Review of a minibinder against the CBM-cenC domain of Thermotoga maritima endo-1,4-beta-xylanase A

The binder covered a surface of this xylanase domain made mostly of loops, with a few strand residues among them. The surface offered tryptophan and tyrosine rings to pack against, glycine-rich backbone for hydrogen bonds, and both acidic and basic side chains.

Target sequence: MVATAKYGTPVIDGEIDEIWNTTEEIETKAVAMGSLDKNATAKVRVLWDENYLYVLAIVKDPVLNKDNSNPWEQDSVEIFIDENNHKTGYYEDDDAQFRVNYMNEQTFGTGGSPARFKTAVKLIEGGYIVEAAIKWKTIKPTPNTVIGFNIQVNDANEKGQRVGIISWSDPTNNSWRDPSKFGNLRLIK

Starting binder, 90 residues: MTYEELKEKIREVLKKHNSPAMKIVKILIEALIGSVPNLEEVKKFFRDLKKMLNAMASKYTEEELYEQHQAANEIQRLYDEYFDENPEAR

Co-folded model of the target and the binder:
């Protein structure tokens, strides 16, 4: 999987600023659980600047639930980064996982932290919008830097059971431990 | 916190995890805390542990593998906290 992210600094407030229209739209189509016709998916855009990677996800998910005590089993978006793009089969110091549910509650996997993650979520008819900023940890990107990237949508039913796992690059549900499952994201001017 | 307090917090994390899958993790973590590692040694240890757990993934259920990684992440966060409070130990 390959995509581009344009240089730009959006406001993280849950509103889709015009600057988002300057960068490529990608879609979550890699099915690890469920199906594209039944389960939550997202249309995604990515921007970057010297300080942050910025992610917009417009999630189609008509049934929203966060009752499960496991955050990954709630209706949510997960963002994965591999700053040096080594794509090792295990997480290194530059690899990180960030999660935010439809109520803007943040949780973290390996390498993630609240100091690095700014989010806003807005409920819309049939789903929700996520805007996120992730602070660079190990690199200072320049134009044409390539990072490892993935984004996953978790879909919970009315009973609080996860029934969908659909991402941009990983049909195996292994992005939480295996950066080799990430796609390539070129940071362009 | 002190290193003795860190060891106590780490052992509290391990105490929550009694599955057979956690046996190897507990052994390796006890060796780590006994070695009194610096920051670079801790980073290397947890990278190597995650590499090993992924290489052995077929020996465990997905739930067991999640448990192993979650415990590792929680313990690494405790070390990060310790080094933030004790920069001379880094």
């Amino acid at each position: 999987m390959v995509a581009t992210a344009k240089y730009g600094t959006p406001v993280i407030d849950g509103e889709i600023d015009e600057i988002w229209n300057t960068t490529e739209e990608i879609e979550t189509k890699a099915v690890a659980m469920g199906s594209l016709d039944k389960n939550a998916t997202a249309k995604v855009r990515v921007l970057w600047d010297e300080n942050y990677l910025y992610v917009l996800a417009i999630v189609k998910d008509p049934v929203l639930n966060k009752d499960n005590s496991n955050p990954w089993e709630q209706d949510s978006v997960e963002i994965f980064i591999d700053e040096n793009n080594h794509k090792t089969g295990y997480y290194e110091d530059d690899d990180a996982q960030f999660r935010v549910n439809y109520m803007n509650e943040q949780t973290f996997g390996t390498g993630g932290s609240p100091a690095r993650f700014k989010t806003a979520v807005k409920l819309i008819e049939g789903g929700y919008i996520v805007e996120a900023a992730i602070k660079w940890k190990t690199i200072k990107p320049t134009p044409n830097t390539v990072i490892g990237f993935n984004i996953q949508v978790n879909d919970a039913n009315e009973k609080g059971q996860r029934v969908g796992i659909i991402s941009w690059s990983d049909p195996t549900n292994n992005s939480w431990r295996d950066p080799s499952k990430f796609g390539n994201l070129r940071l362009i001017k | 916190m002190t290193y003795e307090e860190l060891k106590e917090k780490i052992r509290e994390v391990l105490k929550k995890h009694n599955s057979p899958a956690m046996k190897i993790v507990k052994i390796l973590i006890e060796a780590l805390i006994g070695s009194v590692p610096n920051l670079e040694e801790v980073k290397k240890f947890f990278r190597d542990l995650k590499k090993m757990l992924n290489a052995m993934a077929s020996k465990y259920t997905e739930e067991e593998l999640y448990e192993q990684h979650q415990a590792a992440n929680e313990i690494q966060r405790l070390y990060d906290e310790y080094f933030d409070e004790n920069p001379e130990a880094r």

All structures were computed, as was every judgment that a mutation helped, hurt or preserved binding; nothing was measured.

The starting binder met the target through helices 3 and 4. On helix 3, R47 lay against target Y90 and E92, K51 against target Y90, and K50 against target T110, while N54 hydrogen-bonded to target G89 and R177. On helix 4, L65, Y66 and H69 gathered around target W176, E62 hydrogen-bonded to target N173, and N73 to target T110. Each variant was made from the best design so far, called the parent, and compared with it. All mutations were in the binder.

1. Predicted binding after Y66->R was much stronger. The tyrosine, on helix 4, had rested against target W176 alone, whereas the arginine reached both W72 and W176, and binder E62 gained a salt bridge with target R162. Arginine's flat, charged end stacks well on aromatic rings, which may have outweighed its closeness to the positive charges of target R99 and R162. This variant became the parent.

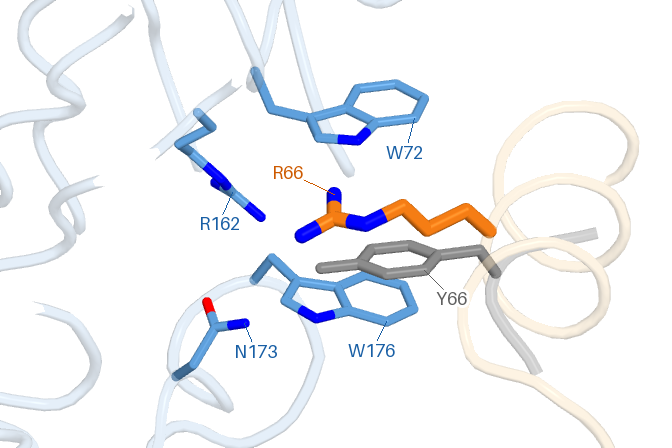
Y66->R, with the old side chain in gray, the new one in orange, and target W72, R162, N173 and W176 in blue. Dashes in these pictures mark polar contacts in a single prediction; some don't hold up in repeat predictions, and the text doesn't count them.

2. Under V36->R + K43->Q + K50->N, the interface was expected to become neither stronger nor weaker. Loop position 36 made no lasting target contact with either side chain. On helix 3, Q43 gave up the salt bridge to target D93, and N50 traded packing on target T110 for a hydrogen bond to the backbone of target Y91. Binder N73 switched its hydrogen bonding from target T110 to the backbone of G109 and G111, and binder R47 left target Y90. Gains and losses may have cancelled, and the parent was kept.

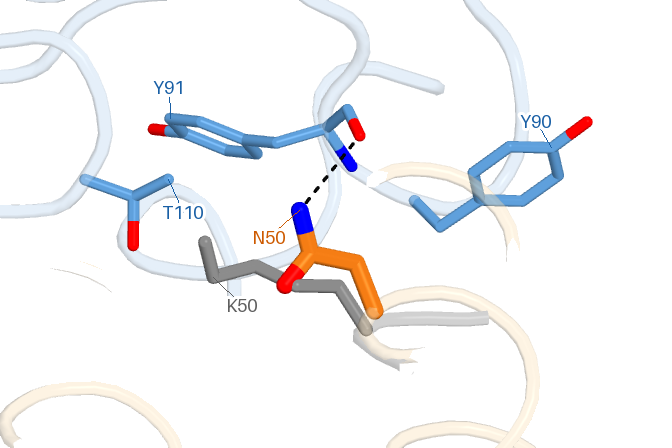
K50->N beside target Y90, Y91 and T110.

3. With R77->M, the modelled binder appeared to hold the target just as tightly. The arginine, on helix 4, had hydrogen-bonded to the backbone of target G109; methionine only grazed target G112 and S113. Binder K50 picked up contact with target Y91, binder E63 bonded to target N70, and binder N73 exchanged its bond to target T110 for one to the G111 backbone. These adjustments may have covered the loss. The mutation was not carried forward.

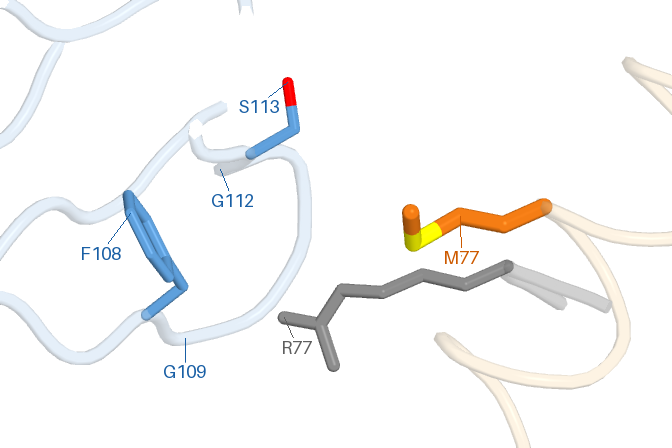
R77->M near target F108, G109, G112 and S113.

4. R77->L left predicted affinity for the target as it was. Leucine lost the hydrogen bond to target G109 and settled against target S113. Binder N73 moved its hydrogen bonding from target T110 to the backbone of G109 and G111, and binder K50 again met target Y91. The arginine's bond therefore seemed replaceable, though the parent stayed the same.

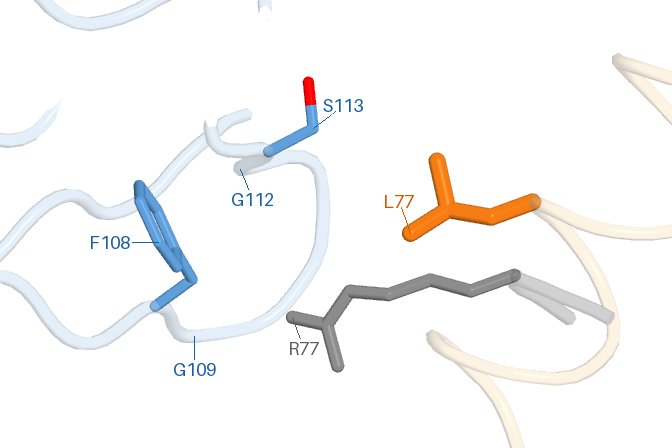
R77->L with target F108, G109, G112 and S113.

5. Computed binding after R90->A was the same. This residue ended the binder chain in a loop, and neither side chain had a steady hold on the target, which probably explained the indifference. The parent was retained.

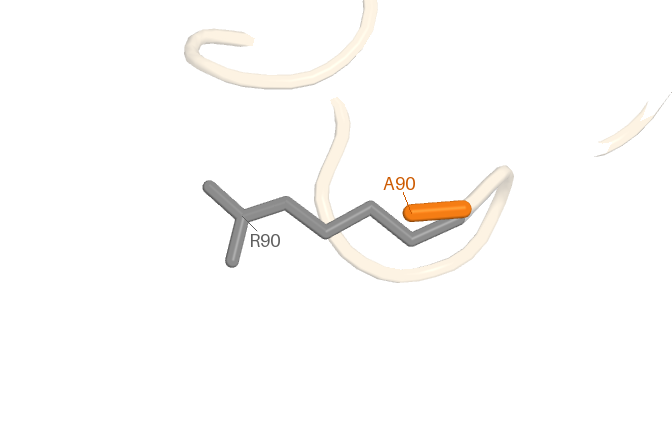
R90->A, with no target residue near enough to be drawn.

6. Under R77->Y, the interface was predicted to keep its strength. The hydrogen bond to the backbone of target G109 disappeared, and the tyrosine found no regular partner. Since no new contact made up for it, the bond had probably contributed little. The parent kept its arginine.

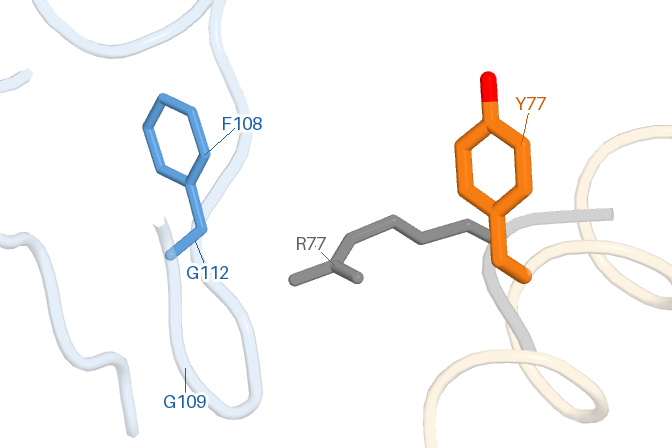
R77->Y near target F108, G109 and G112.

7. With K43->R, the binder appeared in the model to bind just as tightly. The lysine on helix 3 had formed a salt bridge with target D93, but arginine, despite the same charge, only brushed that residue. Binder R47 also lost its packing against target Y90. As in variant 2, these contacts seemed dispensable, and the parent was unchanged.

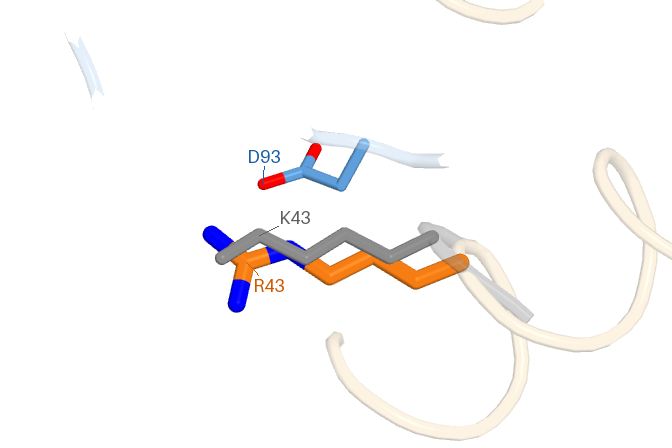
K43->R beside target D93.

8. A57->D + R66->W + R77->D weakened predicted affinity for the target. On helix 3, D57 formed a salt bridge with target R177, which alanine had hardly reached. W66 still lay against target W72 and W176, while D77 lost the bond to target G109. Binder E62 lost its salt bridge to target R162, and binder K50 and N54 stopped packing on target T110 and R177, respectively. An aromatic residue at position 66 had now twice fared worse than arginine, suggesting that the cation mattered, but the three mutations were not tested separately. The variant was dropped.

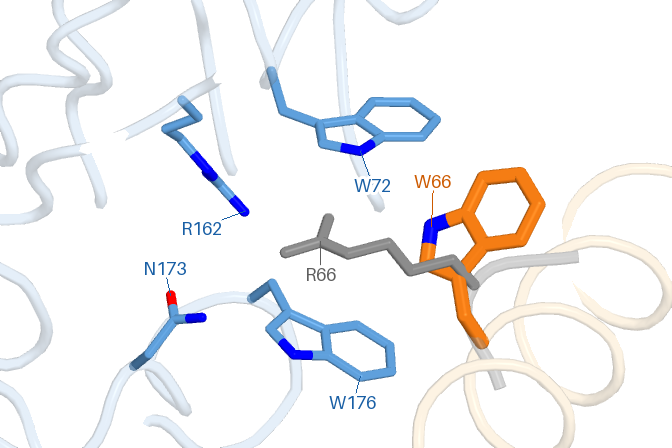
R66->W among target W72, R162, N173 and W176.

9. Predicted binding after M56->K + A57->N + E62->D was weaker. Neither new residue on helix 3 held a target contact. On helix 4, the shorter D62 lost the salt bridge to target R162 and only skimmed target W176. Binder Q70 gained packing on target W72, binder K50 left target T110, and binder R66 was no longer close to target R99. The salt bridge had also vanished in variant 8, making its loss a plausible cause, though an unproven one. The parent stood.

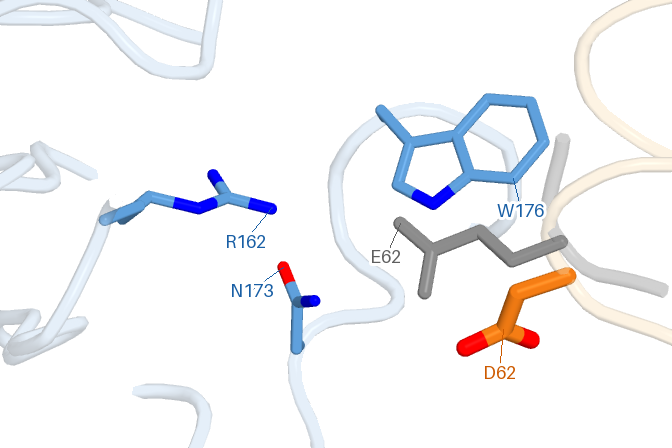
E62->D near target R162, N173 and W176.

10. Under Q76->K, the interface was expected to become slightly stronger. The glutamine on helix 4 had made no steady contact, whereas the lysine just reached target D93, and binder K50 gained a hydrogen bond to target T110. A loose attraction between opposite charges could account for a gain this small. This variant became the parent.

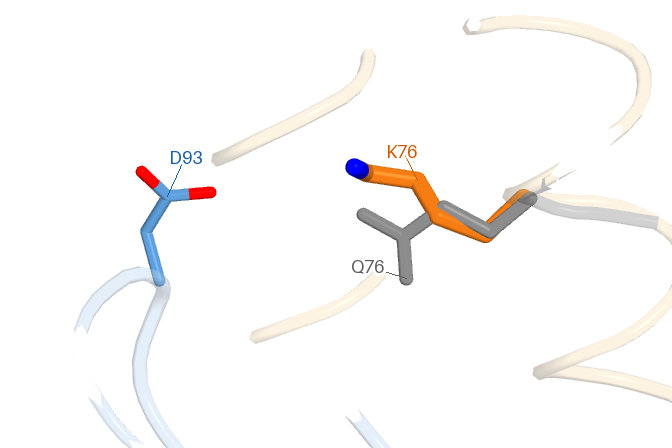
Q76->K beside target D93.

11. With S58->P + H69->F + D80->E, the modelled binder appeared to bind about as tightly as the parent. On helix 4, F69 kept the histidine's contact with target W176 and added target R177. Positions 58 and 80 had no lasting target contact before or after. Binder K43 and R47 lost packing on target D93 and E92, respectively, and binder K50 lost its bond to target T110. Proline can distort a helix, so P58 may have unsettled these helix 3 contacts and offset the broader packing. The variant was set aside.

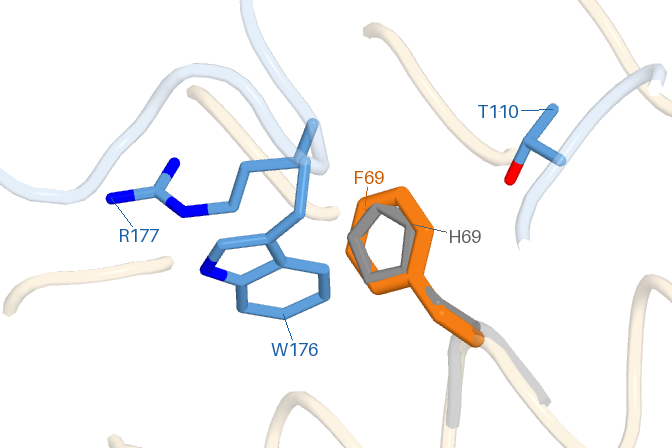
H69->F with target T110, W176 and R177.

12. K50->N + H69->F + D80->E improved predicted affinity for the target. N50 replaced the lysine's hydrogen bond to target T110 with one to the backbone of target Y91, and F69 again spanned target W176 and R177. The longer E80 formed a salt bridge with target K137, although it also approached the like charge of target D93. Binder N73 shifted its bonding from target T110 to the backbone of G109 and G111, and binder R77 lay against target S113. Each mutation had already appeared in a neutral variant, 2 or 11, so none could be credited alone. They may have worked together, or their earlier companions may have masked a benefit. All three were carried forward.

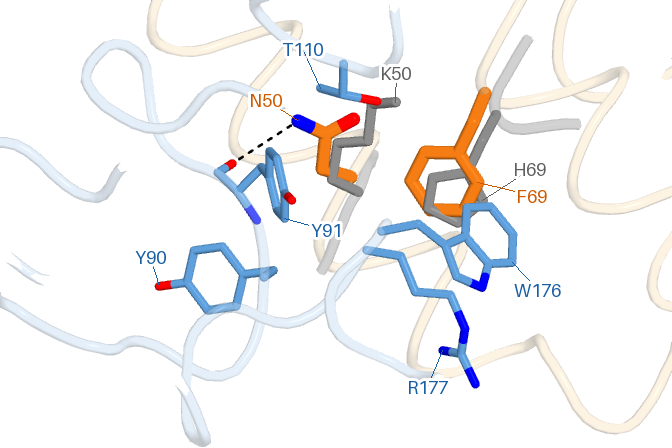
K50->N + H69->F with target Y90, Y91, T110, W176 and R177.

13. Computed binding after K76->Q was about the same. In this parent, K76 made a salt bridge with target D93 but also sat near the positive target K137. Glutamine gave up both, keeping only a faint contact with D93. Attraction and repulsion may have balanced here, which would explain why undoing the slight gain of variant 10 had no clear cost. The lysine was kept.

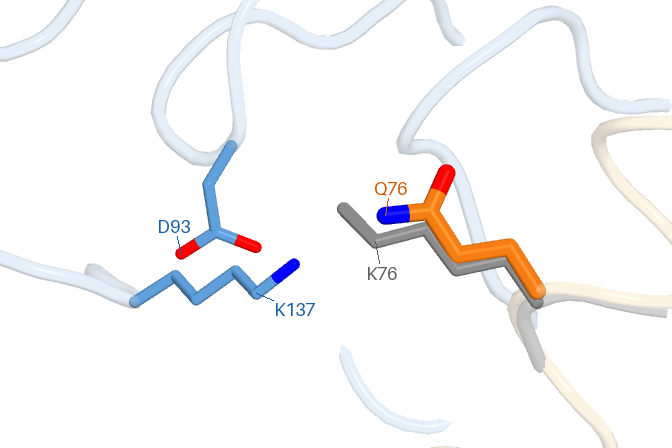
K76->Q near target D93 and K137.

14. Under N50->L, the interface was predicted to become neither stronger nor weaker. Leucine could not make the hydrogen bond to the backbone of target Y91 and made only glancing contact with target Y90, Y91 and T110. That bond alone was thus unlikely to explain the gain in variant 12. The parent was retained.

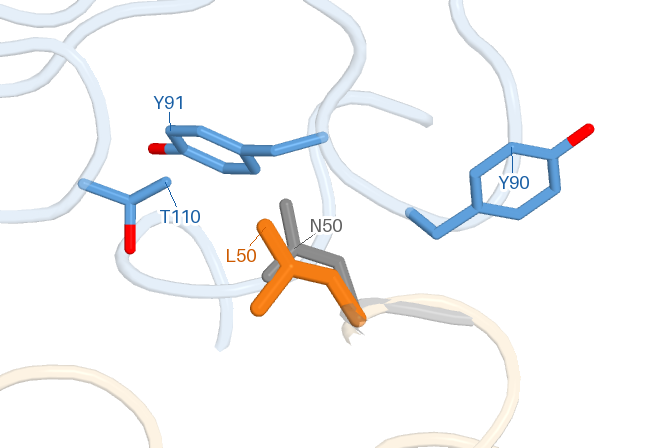
N50->L beside target Y90, Y91 and T110.

The best design overall was variant 12, which differed from the start by K50->N + Y66->R + H69->F + Q76->K + D80->E. It was predicted to bind far better than the starting binder, and its interface was modelled with confidence.

Final binder: MTYEELKEKIREVLKKHNSPAMKIVKILIEALIGSVPNLEEVKKFFRDLNKMLNAMASKYTEEELREQFQAANEIKRLYEEYFDENPEAR

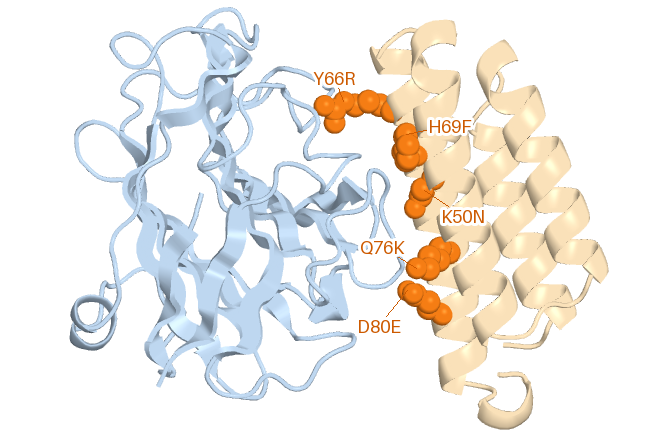
The final complex, with the target in pale blue, the binder in pale orange, and side chains that differ from the start as orange spheres.

Above all, the predictions favored arginine at binder position 66, lying against target W72 and W176. This was the only single mutation with a large effect. Beside it, the hydrophobic binder residues L65 and F69 covered target W176 and R177. Binder N54 and N73 supplied short amides for bonding to the target backbone, while the long side chains of binder R47 and K51 rested on target Y90. Positions 47, 51, 54, 65 and 73 were never mutated, so their value was inferred from contacts alone.

The predictions also favored N50, F69 and E80 as a set, with the glutamate reaching target K137, although leucine served equally at position 50. Lysine at binder position 76, near target D93, offered at most a slight benefit. Binder positions 43, 77 and 90 tolerated change without gaining from it. The changes to avoid were an aromatic residue in place of binder R66 and, less certainly, a shorter acid in place of binder E62. Both variants with weaker predicted binding lost the salt bridge from E62 to target R162, but each carried other mutations, and that bridge was not among the final design's steady contacts.